The starting design is a 65-residue minibinder whose two helices lie against a largely helical surface of chorismate mutase from Silvanigrellaceae. All structures and outcomes here are computed predictions, not laboratory measurements.

Target: MLNLNTLRKEIEDIDKLIIECLAKRENISTKIGEIKREMGIQIYDSEREKNLNSYYHELSLKFNLDPEFILKIFKLIIKKSRNVQLKN

Starting design: NNMTLIDFVVAFLEFMIEDAEQDLEEVESFLEMDPGNKKIQDLVEEIKEFLDELEDKLEEYEAKQ

Structure prediction before any mutation:
């Protein structure tokens, strides 16, 4: 019998990693937003978002991932960062 | 073809690294405008530490592919 408990633990570890990375990214985005407001710098950067969009498309091709699914995930991540910066 | 969870994690980490590298470049440009700003200096170091963590995790999961 395959070790189902080991596989479940590996999935749980991956879920925790993803959540921790997203939490740290959100904290960094919040601090960037604070600095931009203090310096009078525009929050939205369309060129940066275009570069990130191009990059995740390249990753989808490299790893033969479903582009539609990956596009939705990373667009939500990018949008969250923009929203976090705007809230402050 | 089967996309493994490991393949997704590697793609996710590579995206997070690129995103954090762009943040670092941006925050370093802020530091150039205000070089003595401790808040900005601390954020540069925080992003560098995050990148180190992401790169360690990327190596770990790439070994599992």
């Amino acid at each position: 019998m395959l070790n189902l408990n080991t596989l479940r633990k590996e999935i749980e570890d991956i879920d925790k990693l993803i959540i921790e990375c997203l939490a740290k990214r959100e904290n960094i985005s919040t601090k960037i937003g604070e600095i931009k407001r203090e310096m009078g710098i525009q929050i939205y950067d369309s060129e940066r978002e275009k570069n990130l969009n191009s990059y995740y498309h390249e990753l989808s091709l490299k790893f033969n991932l479903d582009p539609e699914f990956i596009l939705k995930i990373f667009k939500l991540i990018i949008k969250k960062s923009r929203n976090v910066q705007l809230k402050n | 073809n089967n996309m493994t969870l490991i393949d997704f994690v590697v793609a996710f980490l590579e995206f997070m690294i690129e995103d954090a590298e762009q943040d670092l470049e941006e925050v370093e440009s802020f530091l150039e405008m205000d070089p003595g700003n401790k808040k900005i200096q601390d954020l540069v170091e925080e992003i560098k530490e995050f990148l180190d963590e992401l790169e360690d995790k990327l190596e770990e999961y790439e070994a599992k592919q």

The binder's first helix lays Phe8, Phe12, Phe15, Met16 and Phe30 against mostly hydrophobic target side chains. Its second adds Leu43, Ile47, Phe50 and Tyr61, and both helices form salt bridges. Each round alters the working design, the best so far.

Could Phe12Met/Asp19Gly weaken the interaction? In the first helix, Phe12 rests against target Ile18, Cys21 and Leu22, while Asp19 forms salt bridges with target Arg25 and Arg48.

Prediction: Unlikely; it should stay similar, so the starting design remains. Both replacements only graze the target, and the contacts do not explain why this costs so little.

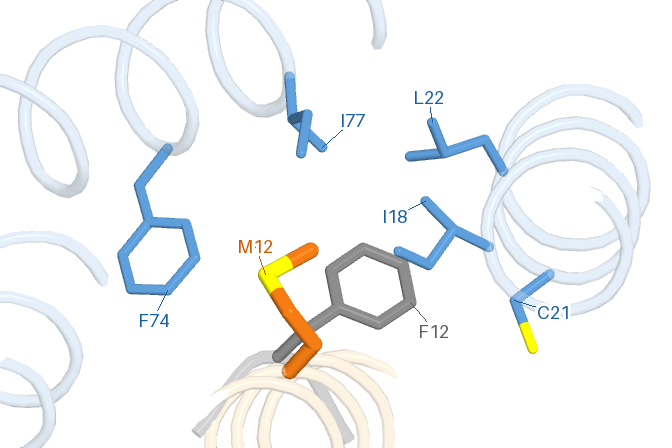
Phe12Met near target Ile18, Cys21, Leu22 and Phe74, with the old side chain gray, the new orange and target residues blue. Only one of the repeated predictions is pictured each time, with dashes for its possible hydrogen bonds; the text goes by what most predictions agree on, which may be fewer bonds.

What does Phe15Trp/Phe30Pro do to binding? Phe15 nestles against target Tyr56, Phe74 and Ile78; Phe30 covers target Ile35, Lys36, Met39 and Ile41.

Prediction: Binding should be about unchanged, and neither swap is kept. Trp15 meets target Arg25, Tyr55, Phe74 and Ile77, while Pro30 retains target Ile35 and Met39. Enough hydrophobic contact may survive to offset proline's usual strain on a helix.

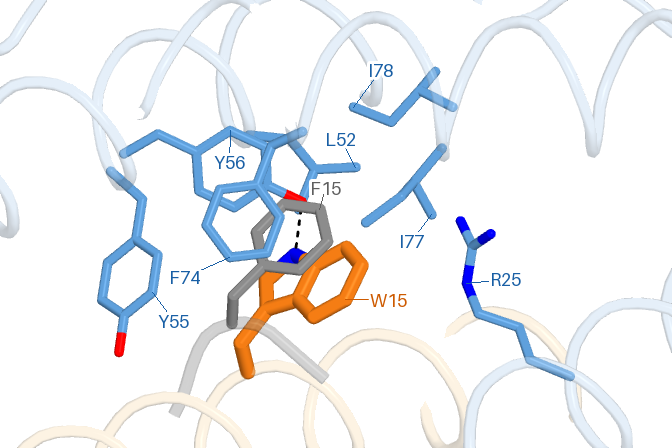
Phe15Trp among target Arg25, Tyr55, Tyr56 and Phe74.

How does Leu5Phe/Phe12Arg/Asp19His/Phe50Lys alter recognition? Leu5 touches target Ile14, Phe12 and Phe50 flank target Cys21, and Asp19 pairs with target Arg25 and Arg48.

Prediction: Recognition worsens sharply, and the swaps are dropped. No reliable bound arrangement emerges. Placing positive charges in a hydrophobic patch is a plausible cause, though no swap is isolated.

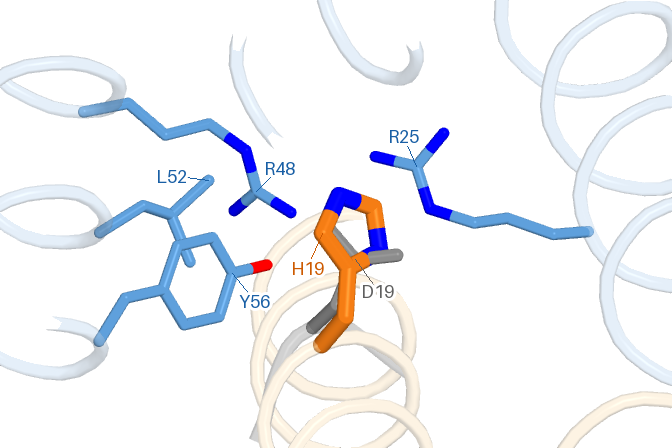
Asp19His near target Arg25 and Arg48.

Could Glu14Ile/Tyr61Phe weaken the interaction? Glu14 lies against target Leu59 and Phe63 and pairs with target Lys62; Tyr61 touches target Ile14 and Leu17.

Prediction: Unlikely; it should strengthen it, and this becomes the working design. Binder Ile14 meets target Tyr55 and Leu59, while Phe61 keeps the tyrosine's partners. Less polar side chains may suit these oily patches, but either swap could be responsible.

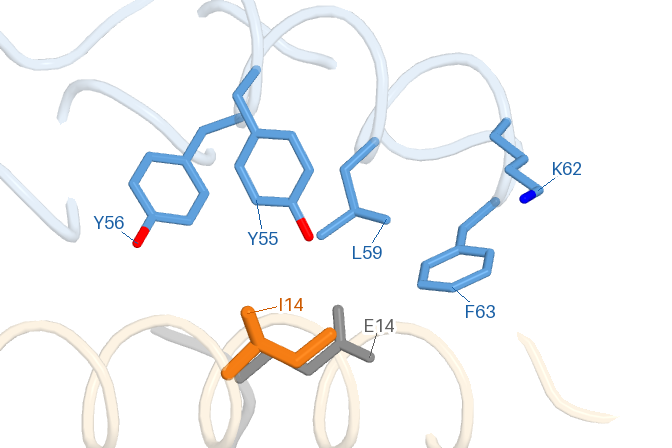
Glu14Ile beside target Tyr55, Leu59, Lys62 and Phe63.

What does Leu13Trp/Met33Ile do to binding? Leu13 only brushes target Cys21, and Met33, late in the first helix, touches target Met39.

Prediction: It likely impairs binding, so both are discarded. Trp13 reaches target Leu17 and Ile33 retains target Met39, but Phe61 loses target Leu17. The bulky indole may displace an existing contact.

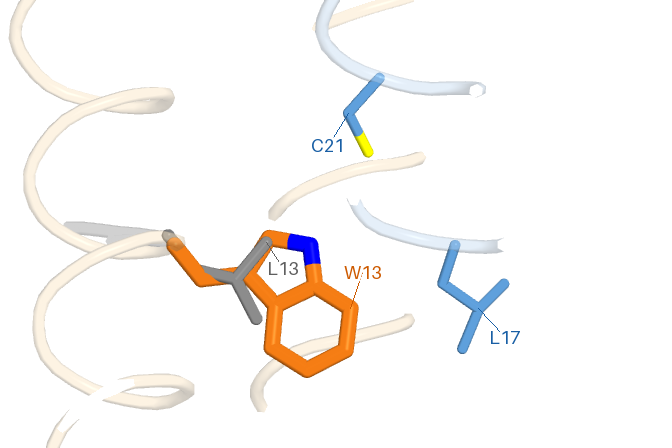
Leu13Trp beside target Leu17 and Cys21.

How does Met16Gln/Asp19Phe alter recognition? Met16 lies against target Cys21 and Arg25, one turn from Asp19's salt bridges.

Prediction: Recognition worsens, and the working design stands. Gln16 makes only faint contact, Phe19 leans on target Arg25 and Leu52, and Phe15 loses target Ile77 and Ile78. A polar amide beside a bulky ring may unsettle the central packing.

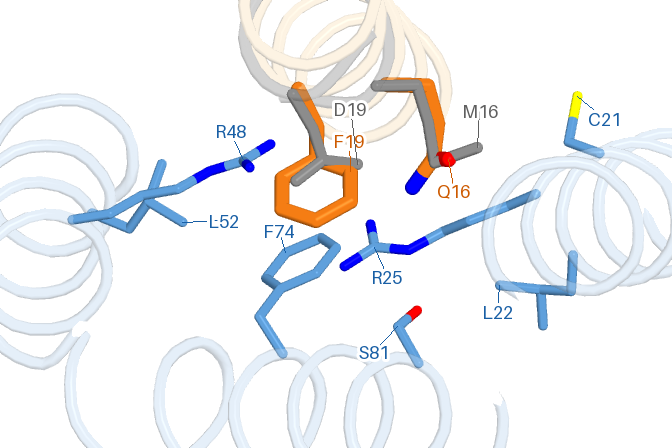
Met16Gln/Asp19Phe near target Cys21, Arg25, Arg48 and Leu52.

Could Ala11Leu/Phe30Trp weaken the interaction? Ala11 touches only target Phe63; farther along the helix, Phe30 covers the patch around target Ile35.

Prediction: Unlikely; it should strengthen it, and both swaps carry forward. Leu11 reaches target Tyr56, Leu59, Ser60, Phe63, Ile70 and Phe74, and Trp30 adds target Ile32. Leucine plausibly fills a hydrophobic hollow that alanine leaves open, although the swaps are not separated.

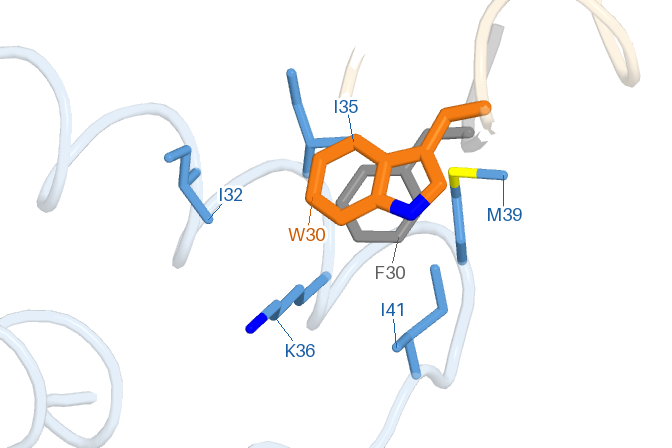
Phe30Trp against target Ile32, Ile35, Met39 and Ile41.

What does Asp7Asn/Asp19Thr/Gln22Glu/Trp30Phe do to binding? Asp7 grazes target Phe63 and Leu65, Asp19 pairs with target Arg25 and Arg48, Gln22 hydrogen-bonds to target Arg48, and Trp30 covers the patch around target Ile35.

Prediction: It should enhance binding, giving a new working design. Asn7 hydrogen-bonds to target Phe63's backbone and Thr19 to target Arg25. Glu22 scarcely reaches target Arg48, and Phe30 gives up target Ile32. Neutral hydrogen-bonding groups may be cheaper to bury than aspartates, but the credit belongs to the set.

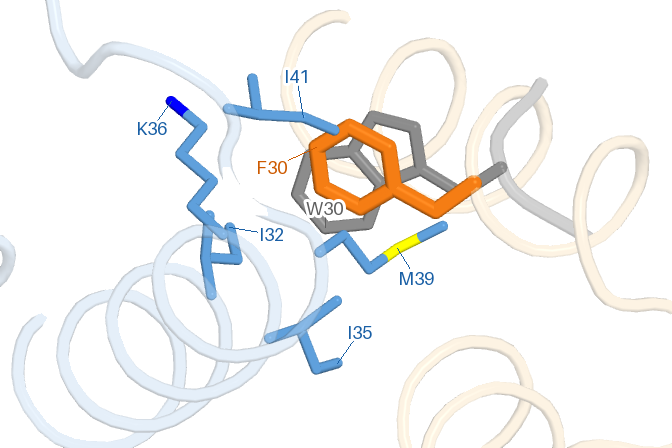
Trp30Phe against target Ile32, Ile35, Met39 and Ile41.

How does Asn2Ser/Lys39Arg/Glu46Ile/Phe61Leu alter recognition? Asn2 skims target Glu10. In the second helix, Lys39 pairs with target Glu34 and Glu38, Glu46 makes polar bonds to target Asn27 and Lys31, and Phe61 touches target Ile14 and Leu17.

Prediction: Recognition is about unchanged, and nothing is kept. Arg39 preserves the salt bridges, Ile46 rests on target Ile28 and Lys31, and Ser2 and Leu61 make no lasting contact. The lost interactions may be secondary.

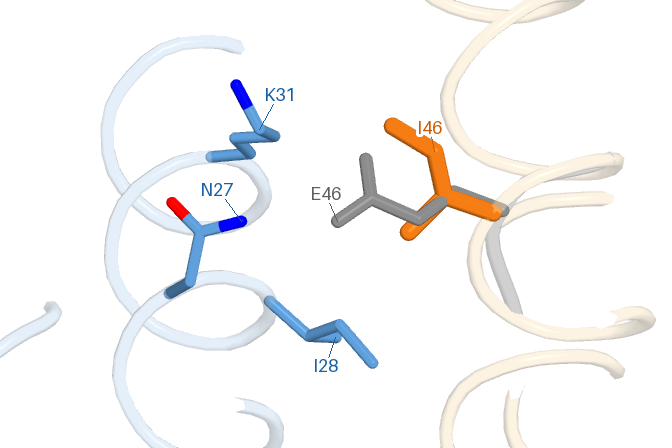
Glu46Ile beside target Asn27, Ile28 and Lys31.

Could Glu53Asp/Leu54Val weaken the interaction? In the second helix, Glu53 pairs with target Lys24 and Leu54 brushes target Cys21.

Prediction: Unlikely; it should stay similar, and the working design holds. Both shorter side chains keep those contacts, probably because their chemistry is conserved.

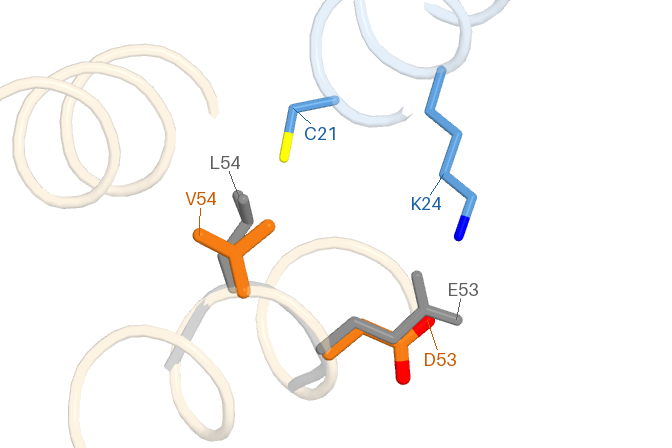
Glu53Asp/Leu54Val near target Cys21 and Lys24.

What does Leu11Val/Ile14Val do to binding? Leu11 fills the hollow between target Tyr56, Phe63 and Phe74, while binder Ile14 now only skims the area around target Leu59.

Prediction: Binding should hardly change, and neither is adopted. Val11 retains target Leu59, Phe63, Leu65 and Phe74, and Val14 touches target Leu59. Smaller branched hydrophobic groups apparently suffice.

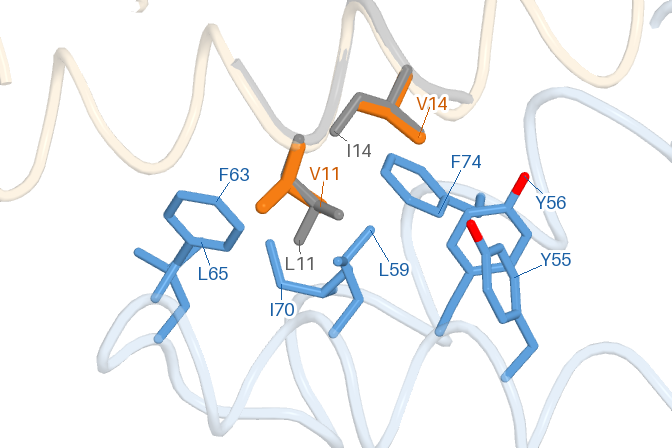
Leu11Val/Ile14Val among target Leu59, Phe63, Leu65 and Phe74.

How does Val10Ile/Glu22Gln alter recognition? Val10 rests on target Phe63, and Glu22 grazes target Arg48.

Prediction: Recognition stays much the same, so the working design remains. Both replacements keep those contacts, suggesting that charge at binder position 22 matters little here.

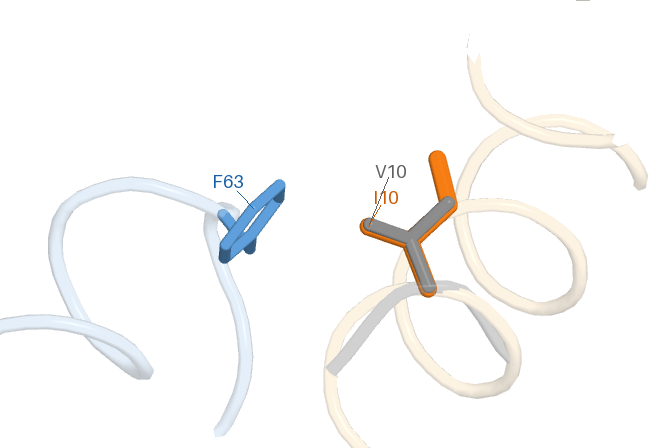
Val10Ile beside target Phe63.

Could Leu11His/Ile14Gly/Met16Lys/Thr19Tyr weaken the interaction? Leu11 occupies its hollow with binder Ile14 at the rim, Met16 touches target Cys21, Leu22 and Arg25, and Thr19 hydrogen-bonds to that arginine.

Prediction: Yes, it likely weakens it greatly, and the set is rejected. His11 shifts toward target Tyr55 and Lys62, Gly14 and Lys16 make little or no contact, and Tyr19 meets target Arg48. Asn7 loses its hydrogen bond. Polar groups at hydrophobic sites, plus a helix-loosening glycine, may dislodge the first helix.

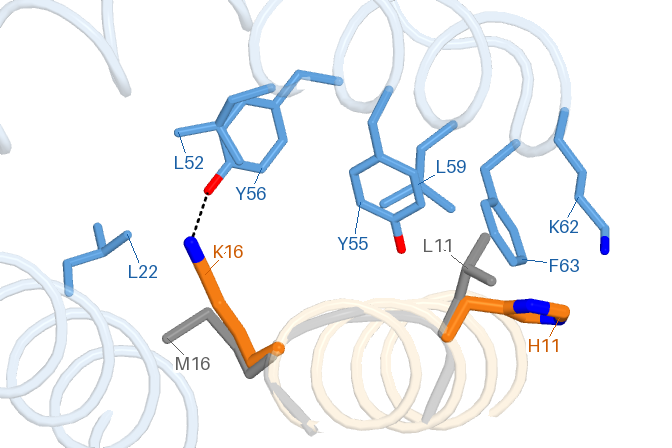
Leu11His/Met16Lys near target Leu22, Tyr55, Lys62 and Phe63, with the old binder overlaid on the new pose.

What does Phe50Trp/Phe61Tyr do to binding? Phe50 lies across target Cys21, Lys24, Arg25 and Ile28; Phe61 touches target Ile14 and Leu17.

Prediction: Binding is expected to stay similar, and neither is kept. Trp50 retains all but target Arg25 and Tyr61 keeps its partners, though Glu53's salt bridge disappears. Both sites seem to accept another aromatic ring.

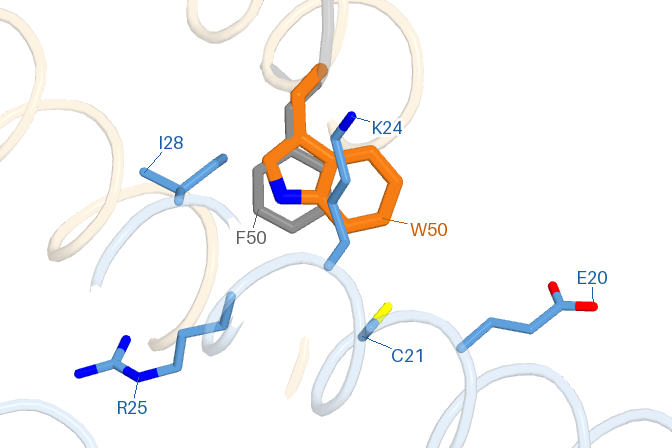
Phe50Trp against target Cys21, Lys24, Arg25 and Ile28.

How does Met16Tyr/Glu22Asp alter recognition? Met16 sits among target Cys21, Leu22 and Arg25, while Glu22 hardly reaches target Arg48.

Prediction: Recognition worsens, and both are dropped. Tyr16 adds target Ile77 and Asp22 gains a salt bridge to target Arg48, yet Phe12 loses target Leu22. The rigid ring may crowd a space that flexible methionine fits.

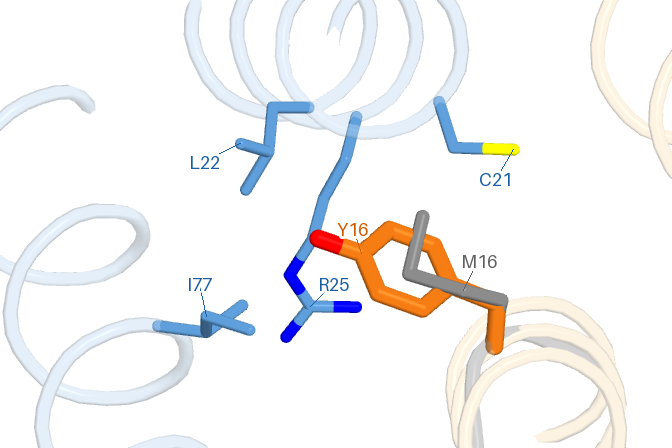
Met16Tyr among target Cys21, Leu22, Arg25 and Ile77.

Could Glu26Leu/Glu53Ile weaken the interaction? These glutamates, one on each helix, pair with target Lys36 and Lys24 respectively.

Prediction: Unlikely; it should stay similar, leaving the working design in place. Both salt bridges vanish, and the replacements scarcely engage the target. Glu46 picks up target Lys24, perhaps compensating.

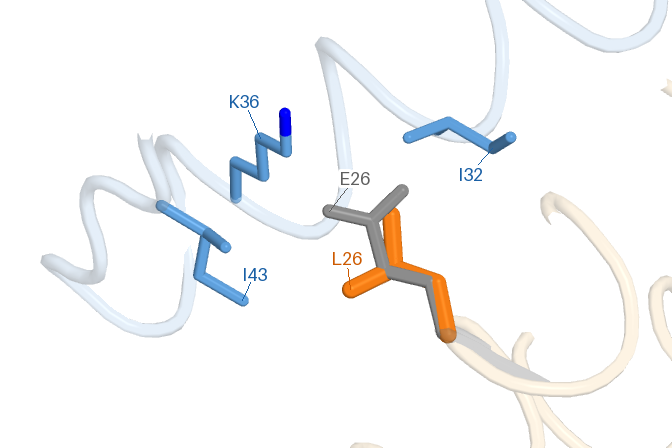
Glu26Leu near target Ile32 and Lys36.

What does Phe8Glu/Leu13Met/Phe15Val/Phe50Val do to binding? Phe8 touches target Ile18, Leu65 and Ile70, and Leu13 brushes target Cys21. Phe15 sits in the cluster around target Phe74, and Phe50 spans target Cys21 to Ile28.

Prediction: It likely impairs binding severely, and the set is discarded. Met13 gains target Leu17, but Glu8 retains only target Leu65, Val15 only target Tyr56 and Phe74, and Val50 only target Lys24 and Ile28. Removing these rings together probably hollows out the interface.

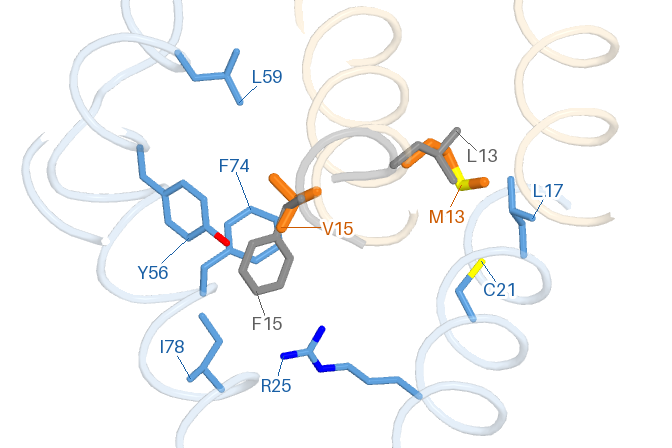
Phe15Val/Leu13Met near target Leu17, Cys21, Tyr56 and Phe74.

The best design overall comes from round eight and is predicted to be far better than the start. It carries Asp7Asn/Ala11Leu/Glu14Ile/Asp19Thr/Gln22Glu/Tyr61Phe, with Phe30 restored.

Final design: NNMTLINFVVLFLIFMIETAEEDLEEVESFLEMDPGNKKIQDLVEEIKEFLDELEDKLEEFEAKQ

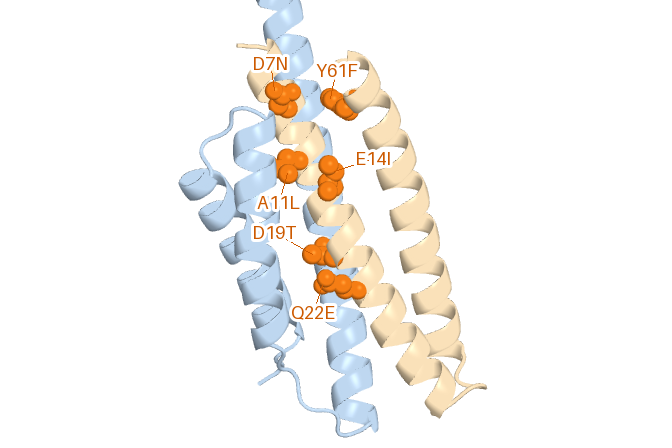
The final complex, with the target pale blue, the binder pale orange and side chains that differ from the start as orange spheres.

The predictions favor a binder with a continuous hydrophobic face: aromatic rings at positions 8, 15 and 50, phenylalanine or methionine at 12, and flexible methionine at 16. Position 11 suits leucine or valine, reaching toward target Phe63 and Phe74, with another branched hydrophobic residue at 14. Neutral hydrogen-bonding groups at 7 and 19 accompany a predicted gain, and phenylalanine or tryptophan at 30 covers the patch around target Ile35. Because the swaps come in groups, these preferences are inferences.

The salt bridges from binder positions 26, 46 and 53 appear more negotiable. The predictions disfavor charged or polar groups in the hydrophobic centre, shrinking several aromatic anchors together, and bulky rings at 13 or 16, even when those rings add contacts.